# Shaping a minibinder for dihydrofolate reductase

This site on dihydrofolate reductase from Bacillales mixes oily leucine, isoleucine and phenylalanine side chains with polar groups and positively charged lysines and arginines. A binder must cover nonpolar surface without stranding those polar groups away from water or a partner.

Target sequence: MISFIVAMDRNRAIGVNNQLPWHLPADLAFFKRVTTGHTIVMGRKTYESIGRPLPKRRNVVLTQNKDFRVEGCDVVTNVNEVLHLSKQEDECFIIGGTQIFSLFWEHVDRLYVTYIDEEFEGDTFFPEIEKEKWELVSVTEGIVDEKNRYPHEFRVYERV

Starting 86-residue minibinder: EVYFTIPPFGADDDGNEYYLEAYKNDDGTVALVLFDVDNPDEPLDIDEEEAEEIEAFFKEKFPDEEPRVMSKGEFKREYEAWKKRQ

Computed backbone of the complex, before any changes:
């Protein structure tokens, strides 16, 4: 099963200059909690933004560069390799970036969305989540505090 | 004062996942403070070798900045001083 996990602002911005536009530690904790024990799939730029493989997860980098190699990551070169491994697992998470989300949009069954109710400067965006095609099945309100300064909630959508 | 955040989902040698907060100092240097993803109330201390790796990683992404990892004790002192000025 293929799931997406993504944080976005009020305008569906997911990044600026290959970085998150916000500081929201609760989202990092949510990401860790949801993805630990599973496979995560990312593009090369997203991996380079993280800088190291994430522990307790199978790290997969999807890139057309056949010579790309990183210790601690599996490297695949096409969508079908990811689809194949997703059939062997309960849940496989696509974590970005925008190009990778686009490649799997027609294959994704579930969206884990952190909605941040603020407007940030962004240069990359998540596709519109159409209400006719996606059912909101879970909402958990995020706690705003000294470290988590933006109103936010954790949403789960399932394909209708 | 937090100027911006770089949230690398990095891990230490024991597999503990952390993120970075970056603070711009008046002298133009950048203080880097590490927090455990699961325990964001307390900054982490790390050894000198790991600190140098993190500083190099940050410098690679932001070549115009001068990063330095700040210790837990140093951060707490700076934070308390900042709070008194508010």
């Amino acid at each position: 099963m293929i799931s997406f996990i993504v944080a976005m602002d009020r305008n569906r911005a997911i990044g600026v200059n290959n970085q998150l536009p916000w500081h929201l530690p609760a989202d990092l904790a949510f990401f860790k909690r949801v993805t630990t024990g599973h496979t995560i799939v990312m593009g090369r730029k997203t991996y380079e933004s993280i800088g190291r493989p994430l522990p307790k997860r199978r790290n997969v980098v999807l890139t057309q560069n056949k010579d790309f190699r990183v210790e601690g990551c599996d490297v695949v070169t096409n969508v079908n390799e990811v689809l194949h491994l997703s059939k062997q697992e309960d849940e496989c998470f696509i974590i970005g970036g925008t190009q990778i989300f686009s490649l799997f949009w027609e294959h994704v069954d579930r969206l884990y969305v952190t909605y941040i109710d603020e407007e940030f400067e962004g240069d990359t965006f998540f596709p519109e989540i159409e209400k006719e095609k996606w059912e909101l099945v879970s909402v958990t309100e995020g706690i705003v505090d000294e470290k988590n300064r933006y109103p936010h909630e954790f949403r789960v959508y399932e394909r209708v | 004062e937090v100027y911006f955040t770089i949230p690398p989902f990095g891990a230490d040698d024991d597999g503990n996942e952390y993120y970075l907060e970056a603070y711009k100092n008046d002298d133009g240097t950048v203080a880097l403070v590490l927090f455990d993803v699961d325990n964001p109330d307390e900054p982490l201390d790390i050894d000198e070798e790991e600190a140098e790796e993190i500083e190099a990683f940050f410098k690679e992404k932001f070549p115009d900045e001068e990063p330095r990892v700040m210790s837990k004790g140093e951060f707490k002192r700076e934070y308390e001083a900042w709070k008194k000025r508010q």

All structures here are models, and all effects on binding are computed estimates, untested by experiment. Each step mutates the parent sequence, meaning the best design so far. Mutations are always in the binder.

## Loops and strands along the binding face

Problem 1. Binder loop residue V69 has no stable contact with the target. What does V69P do?

Solution. It is predicted to be deleterious and is dropped. No reliable binding pose emerges, perhaps because proline restricts the loop's backbone.

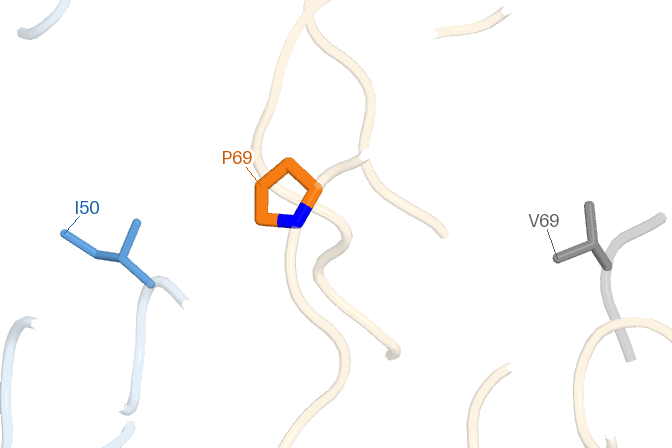
V69P is overlaid on the parent's pose near target I50, with the old side chain gray, the new one orange and the target blue. These views use one predicted model apiece and draw its polar contacts as dashes; only those that persist from model to model count as bonds in the text.

Problem 2. F9 rests against target L28, F31 and I50, while E21 hydrogen-bonds to target H23 and pairs with K147. G15 grazes target P55, and K61 grazes target E48 and S49. How does F9Y+G15I+E21H+K61Q fare?

Solution. The set is expected to reduce affinity greatly, so the parent stays. The complex cannot be modeled confidently. A hydroxyl against oily surface or the lost carboxylate could be responsible, but no mutation is isolated.

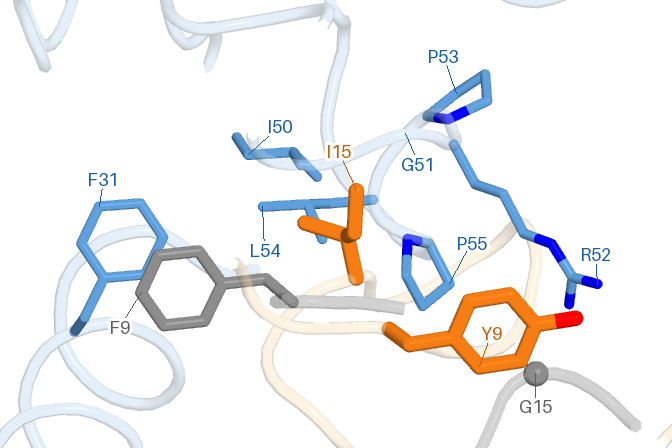
F9Y and G15I are overlaid on the parent's pose near target F31, I50 and P55.

Problem 3. V37 lies against target helix residues L28, A29 and K32. What follows from V37I?

Solution. The change is predicted to be neutral and is not kept. Isoleucine retains target L28 and A29 but loses K32, while binder E17 gains target P55, apparently an even trade.

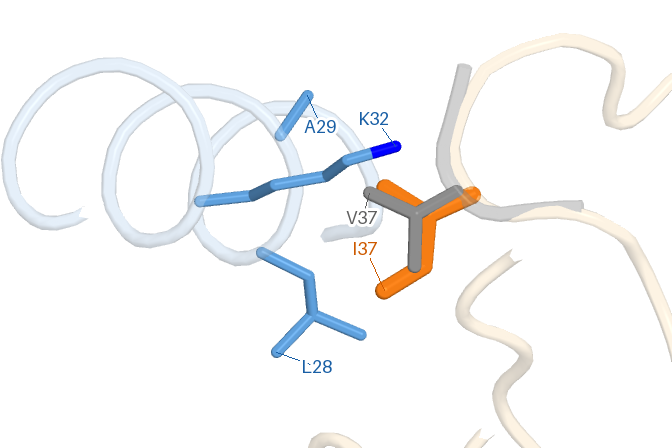
V37I is shown beside target L28, A29 and K32.

Problem 4. V33, in the fourth strand, makes no lasting target contact. What is the effect of V33S?

Solution. V33S is predicted to be strongly beneficial and enters the parent sequence. Serine makes no lasting contact either, but the binder shifts: V69 meets target H23, and S71 reaches target Q19 and S49. Losses include the salt bridge from binder E50 to target R52. The benefit seems indirect, and the contacts do not explain the shift.

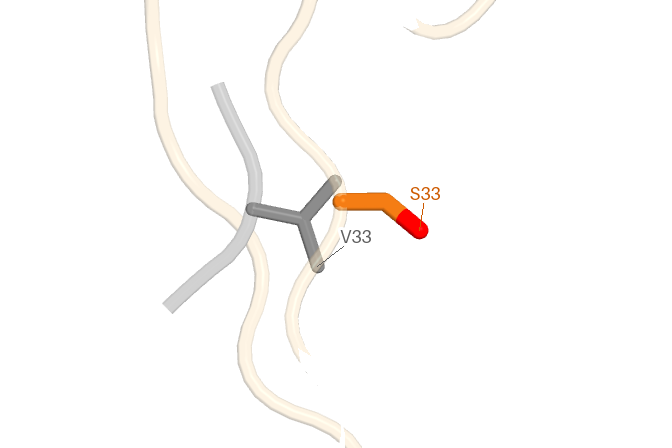
V33S is shown with no target residue close enough to draw.

## The approach to the binder's second helix

Problem 5. V69 now nestles against target L20 and H23. What does V69P do in this setting?

Solution. A large loss of affinity is expected, and valine stays. The pose becomes uncertain, which again suggests that this loop accommodates proline poorly.

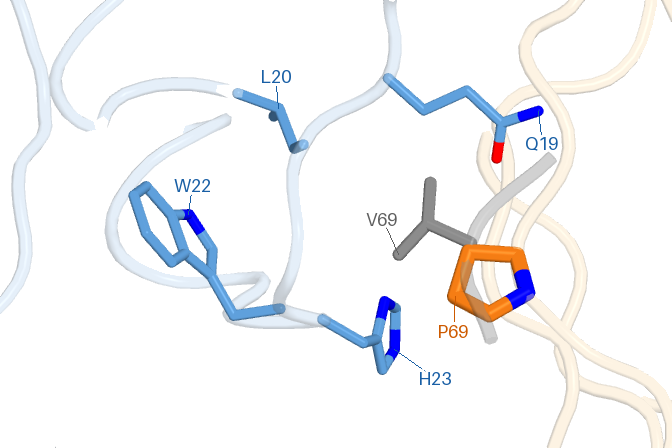
V69P appears with target Q19, L20, W22 and H23.

Problem 6. Neighboring M70 only brushes target Q19. How does M70L compare?

Solution. It is predicted to be strongly deleterious and is discarded. Leucine has no steady contact, and the binder moves. Despite new hydrogen bonds elsewhere, Y19 and V69 lose target H23, and F35 loses target K147. A branched side chain may seat the loop differently from flexible methionine.

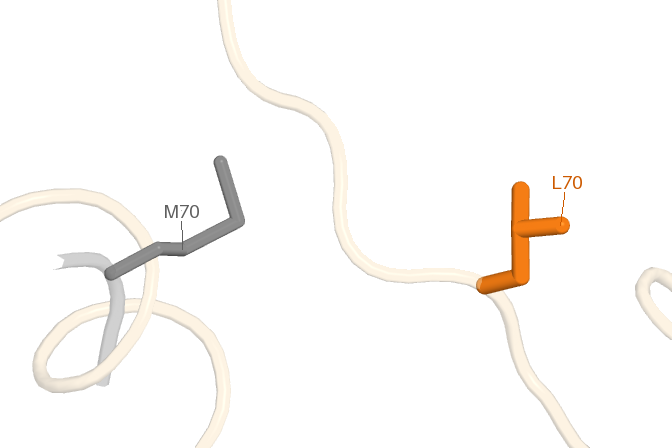
M70L is shown with the parent overlaid on the new pose and no target residue nearby.

Problem 7. K72, in the second helix, shares a backbone hydrogen bond with target S49. What happens with K72Y?

Solution. This mutation is expected to enhance affinity and is carried forward. Tyrosine lies across target I50, G51 and R52, and binder S71 gains a hydrogen bond to the target's S49 backbone. The ring probably adds packing while removing a positive charge near arginine.

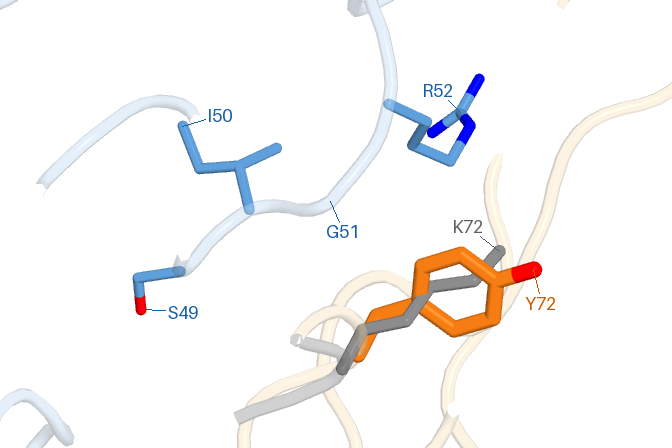
K72Y is shown with target S49, I50, G51 and R52.

## The strand facing target H23

Problem 8. E21, in the third strand, leans on target H23 and hydrogen-bonds to it. What does E21T do?

Solution. The prediction is strongly deleterious, so glutamate remains. No dependable pose is found. Threonine is polar but may be too short to reach the histidine.

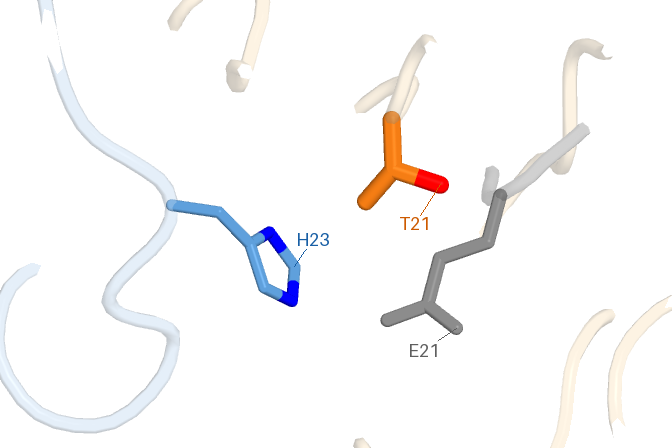
E21T is shown beside target H23.

Problem 9. E21 and E74 hydrogen-bond to target H23 and Q19 respectively, while binder S33 and I46 lack stable target contacts. How does E21I+S33K+I46L+E74Q fare?

Solution. Affinity is expected to fall sharply, and the set is rejected. The binder's placement is unresolved. Isoleucine cannot replace the hydrogen bond from E21, though the other mutations may also contribute.

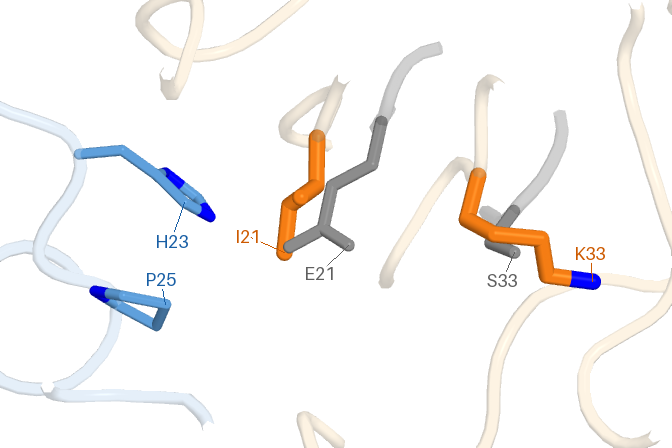
E21I and S33K are overlaid on the parent's pose near target H23 and P25.

Problem 10. E21R puts a long, positive side chain where glutamate engages target H23. What results?

Solution. It is predicted to be strongly deleterious, leaving the parent unchanged. Arginine still touches the histidine but loses the hydrogen bond, and binder P7 loses target L28. The position seems to need an acceptor with glutamate's reach, and nearby target K147 may also repel arginine.

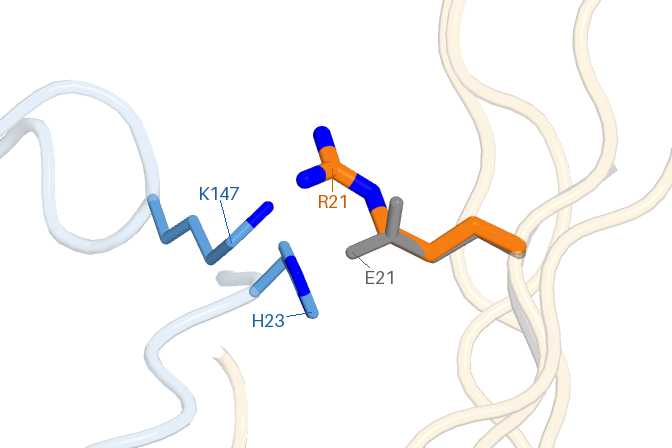
E21R appears with target H23 and K147.

## Around the target's L28 helix and R52 loop

Problem 11. V37 now contacts target L28 and A29. What does V37L change?

Solution. Predicted affinity is about the same, and valine stays. Leucine additionally reaches target K32, but binder Y19 loses target L28. Several aliphatic shapes appear to serve equally here.

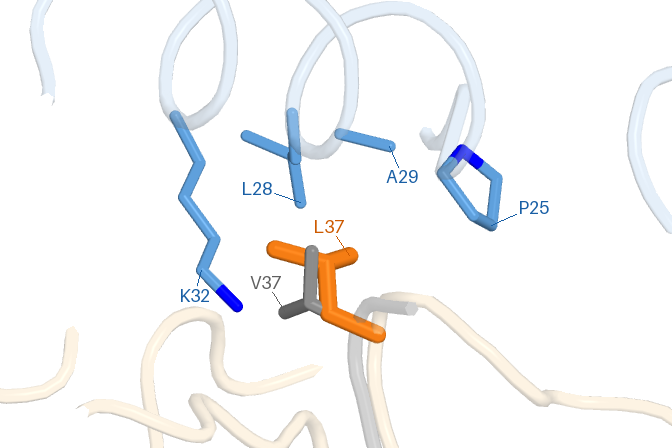
V37L is shown with target P25, L28, A29 and K32.

Problem 12. G10, in the second strand, skims target R52. What is the effect of G10L?

Solution. G10L is expected to reduce affinity greatly and is dropped. The model settles on no convincing pose. Leucine may be too bulky, or the backbone may need glycine's freedom.

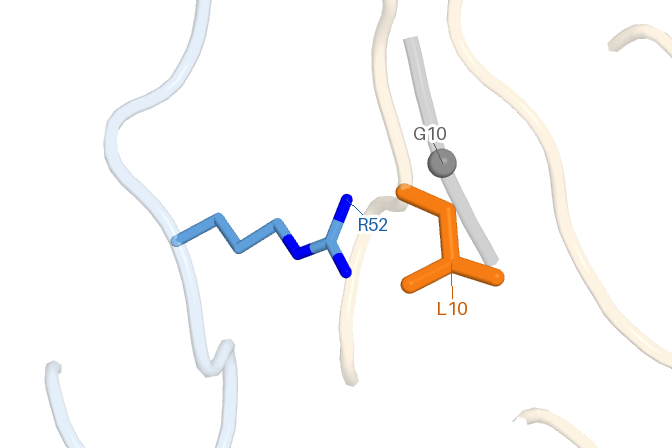
G10L is shown beside target R52.

Problem 13. A31, in the fourth strand, has no persistent target contact. How does A31S fare?

Solution. It is predicted to be neutral and is not adopted. Serine also stays out of the interface. Binder P8 gains target I50 and binder D13 a backbone hydrogen bond to target K56, without evident advantage.

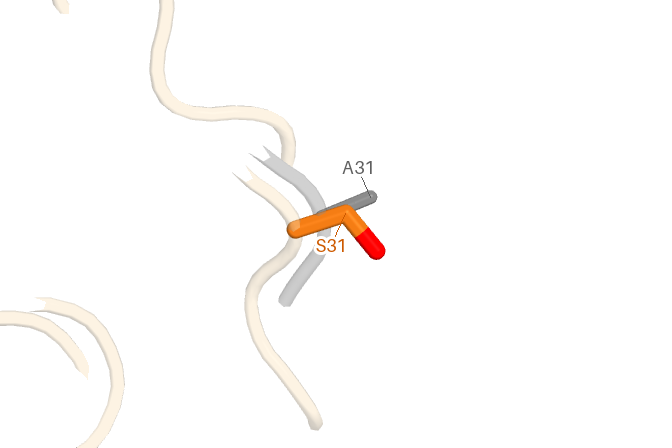
A31S is shown with no target residue in drawing range.

Problem 14. T5 touches target H23, and Y19 covers target H23, P25 and L28. E17 meets target K32 and P55 and forms a salt bridge with R57, while M70 grazes target Q19. What does T5I+E17G+Y19Q+M70I do?

Solution. The combination is predicted to be strongly deleterious, and the parent stands. No trustworthy pose remains. Removing both an aromatic ring and a salt bridge is a plausible cause, but the effects cannot be separated.

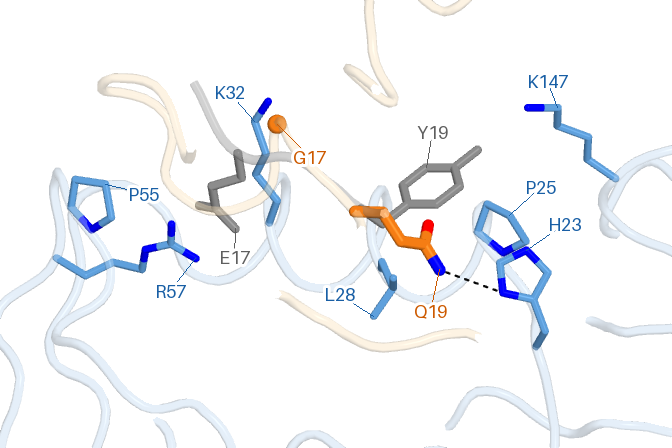
Y19Q and E17G appear with target H23, P25, L28, K32, P55 and R57.

Problem 15. A11, in the second strand, sits against target P55. What follows from A11Q?

Solution. Little change in affinity is expected, so alanine is retained. Glutamine contacts target R52 instead. Binder E21 gains a salt bridge to target K147, while binder P7 and P40 lose packing, which may balance out.

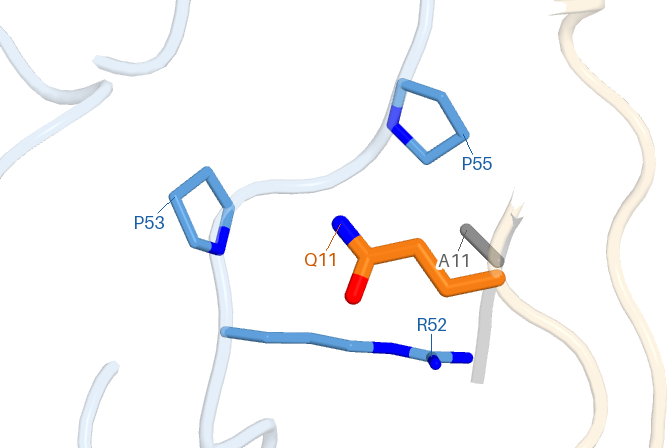
A11Q is shown with target R52, P53 and P55.

## Around target I50 and the polar rim

Problem 16. Y3 hydrogen-bonds to target R149, and D38 pairs with target K32. S71 hydrogen-bonds to target Q19 and S49, and Y72 covers target I50, G51 and R52. How does Y3H+D38K+S71N+Y72F fare?

Solution. A large reduction in affinity is predicted, and none is kept. N71 adds a hydrogen bond to target N18, but H3 loses target R149, F72 loses target I50, and the salt bridge at binder position 38 disappears. Placing lysine near target K32 probably contributes, though it is not tested alone.

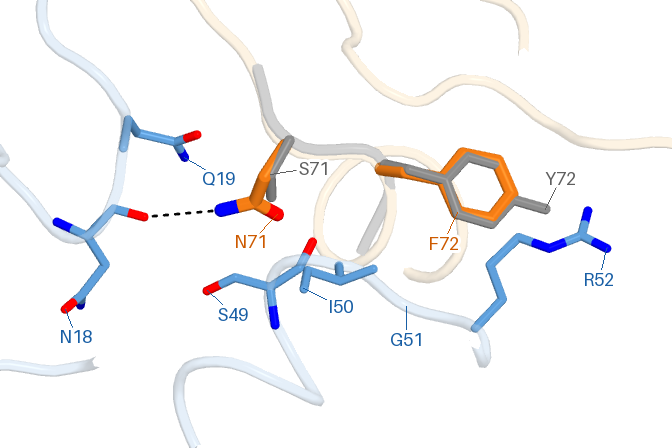
S71N and Y72F appear with target N18, Q19 and S49 through R52.

Problem 17. Loop residue P8 lightly touches target I50, R52 and L54, and V37 contacts target L28 and A29. S71 bonds to target Q19 and S49, while K76 grazes target G51. What does P8F+V37I+S71G+K76R do?

Solution. The set is predicted to be beneficial and becomes the parent sequence. F8 fits against target F31, I50 and L54, and the backbones of binder F8 and F9 hydrogen-bond to target R52. G71 keeps the backbone bond to target Q19, while I37 and R76 retain their predecessors' contacts. The new aromatic packing is a likely contributor, although no variant isolates it.

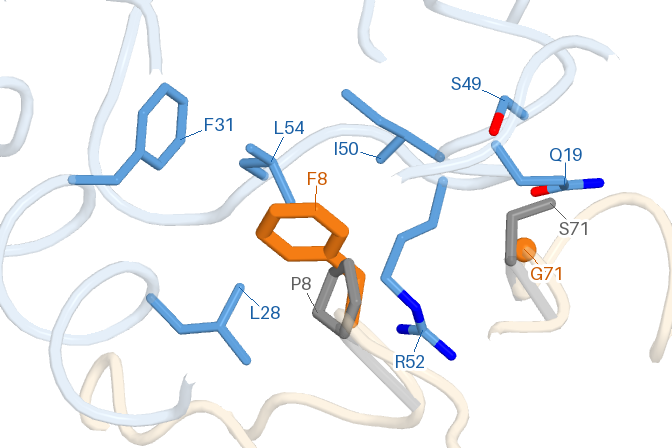
P8F and S71G are shown with target Q19, F31, S49, I50, R52 and L54.

Problem 18. A11 rests on target P55, and E21 hydrogen-bonds to target H23. R76 and R77 brush target G51 and E48 respectively. What results from A11E+E21T+R76S+R77H?

Solution. These mutations are expected to reduce affinity greatly and are discarded. The binder cannot be placed with confidence. E21T was strongly deleterious alone in an earlier parent's prediction and may suffice to explain this.

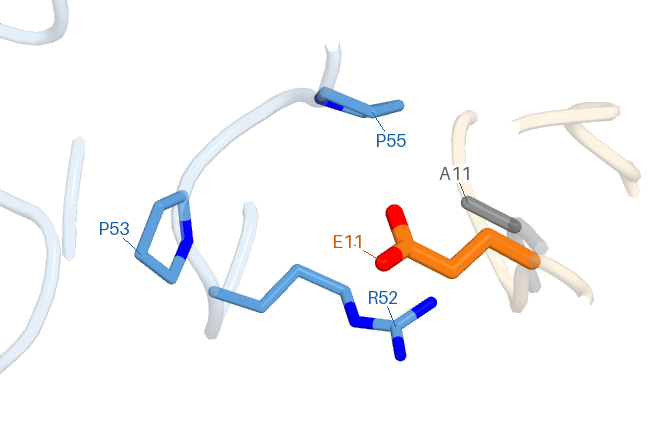
A11E is shown with target R52, P53 and P55.

## What the target asks of a binder

The best design comes from step 17 and carries P8F+V33S+V37I+S71G+K72Y+K76R. Its interface is modeled confidently, and together these mutations are expected to enhance affinity greatly over the start.

Final sequence: EVYFTIPFFGADDDGNEYYLEAYKNDDGTVALSLFDIDNPDEPLDIDEEEAEEIEAFFKEKFPDEEPRVMGYGEFRREYEAWKKRQ

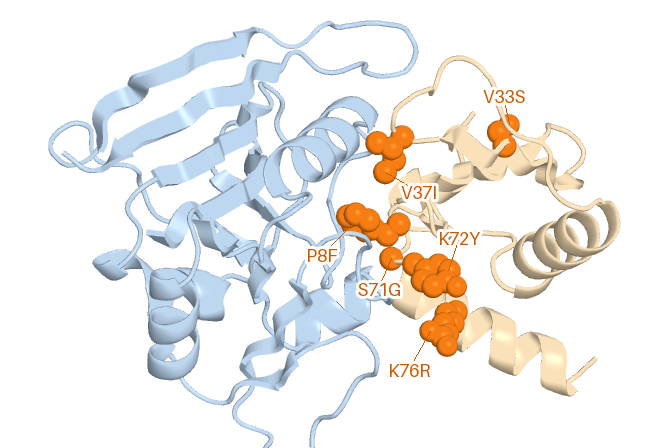
The final complex shows the target in pale blue and the binder in pale orange, with mutated side chains as orange spheres.

The predictions favor aromatic side chains at the main packing sites: F8 against target F31, I50 and L54, Y19 against target H23, P25 and L28, and Y72 against target G51 and R52. Of these, only Y72 is supported by a single mutation. V69 covers target L20, W22 and H23, while binder position 37 accepts valine, isoleucine or leucine against target L28 and A29.

Around this packing, the models favor acidic side chains, most clearly E21 for its hydrogen bond to target H23, with E17 and D38 pairing with target R57 and K32. The binder's backbone supplies further hydrogen bonds to target Q19, S49 and R52. Serine is preferred to valine at binder position 33, apparently through its influence on the pose.

The predictions argue against replacing binder E21, placing proline at 69, or putting leucine at 10 or 70, even though those last positions scarcely touch the target. Less certainly, they disfavor removing the acids that face the target's positive charges.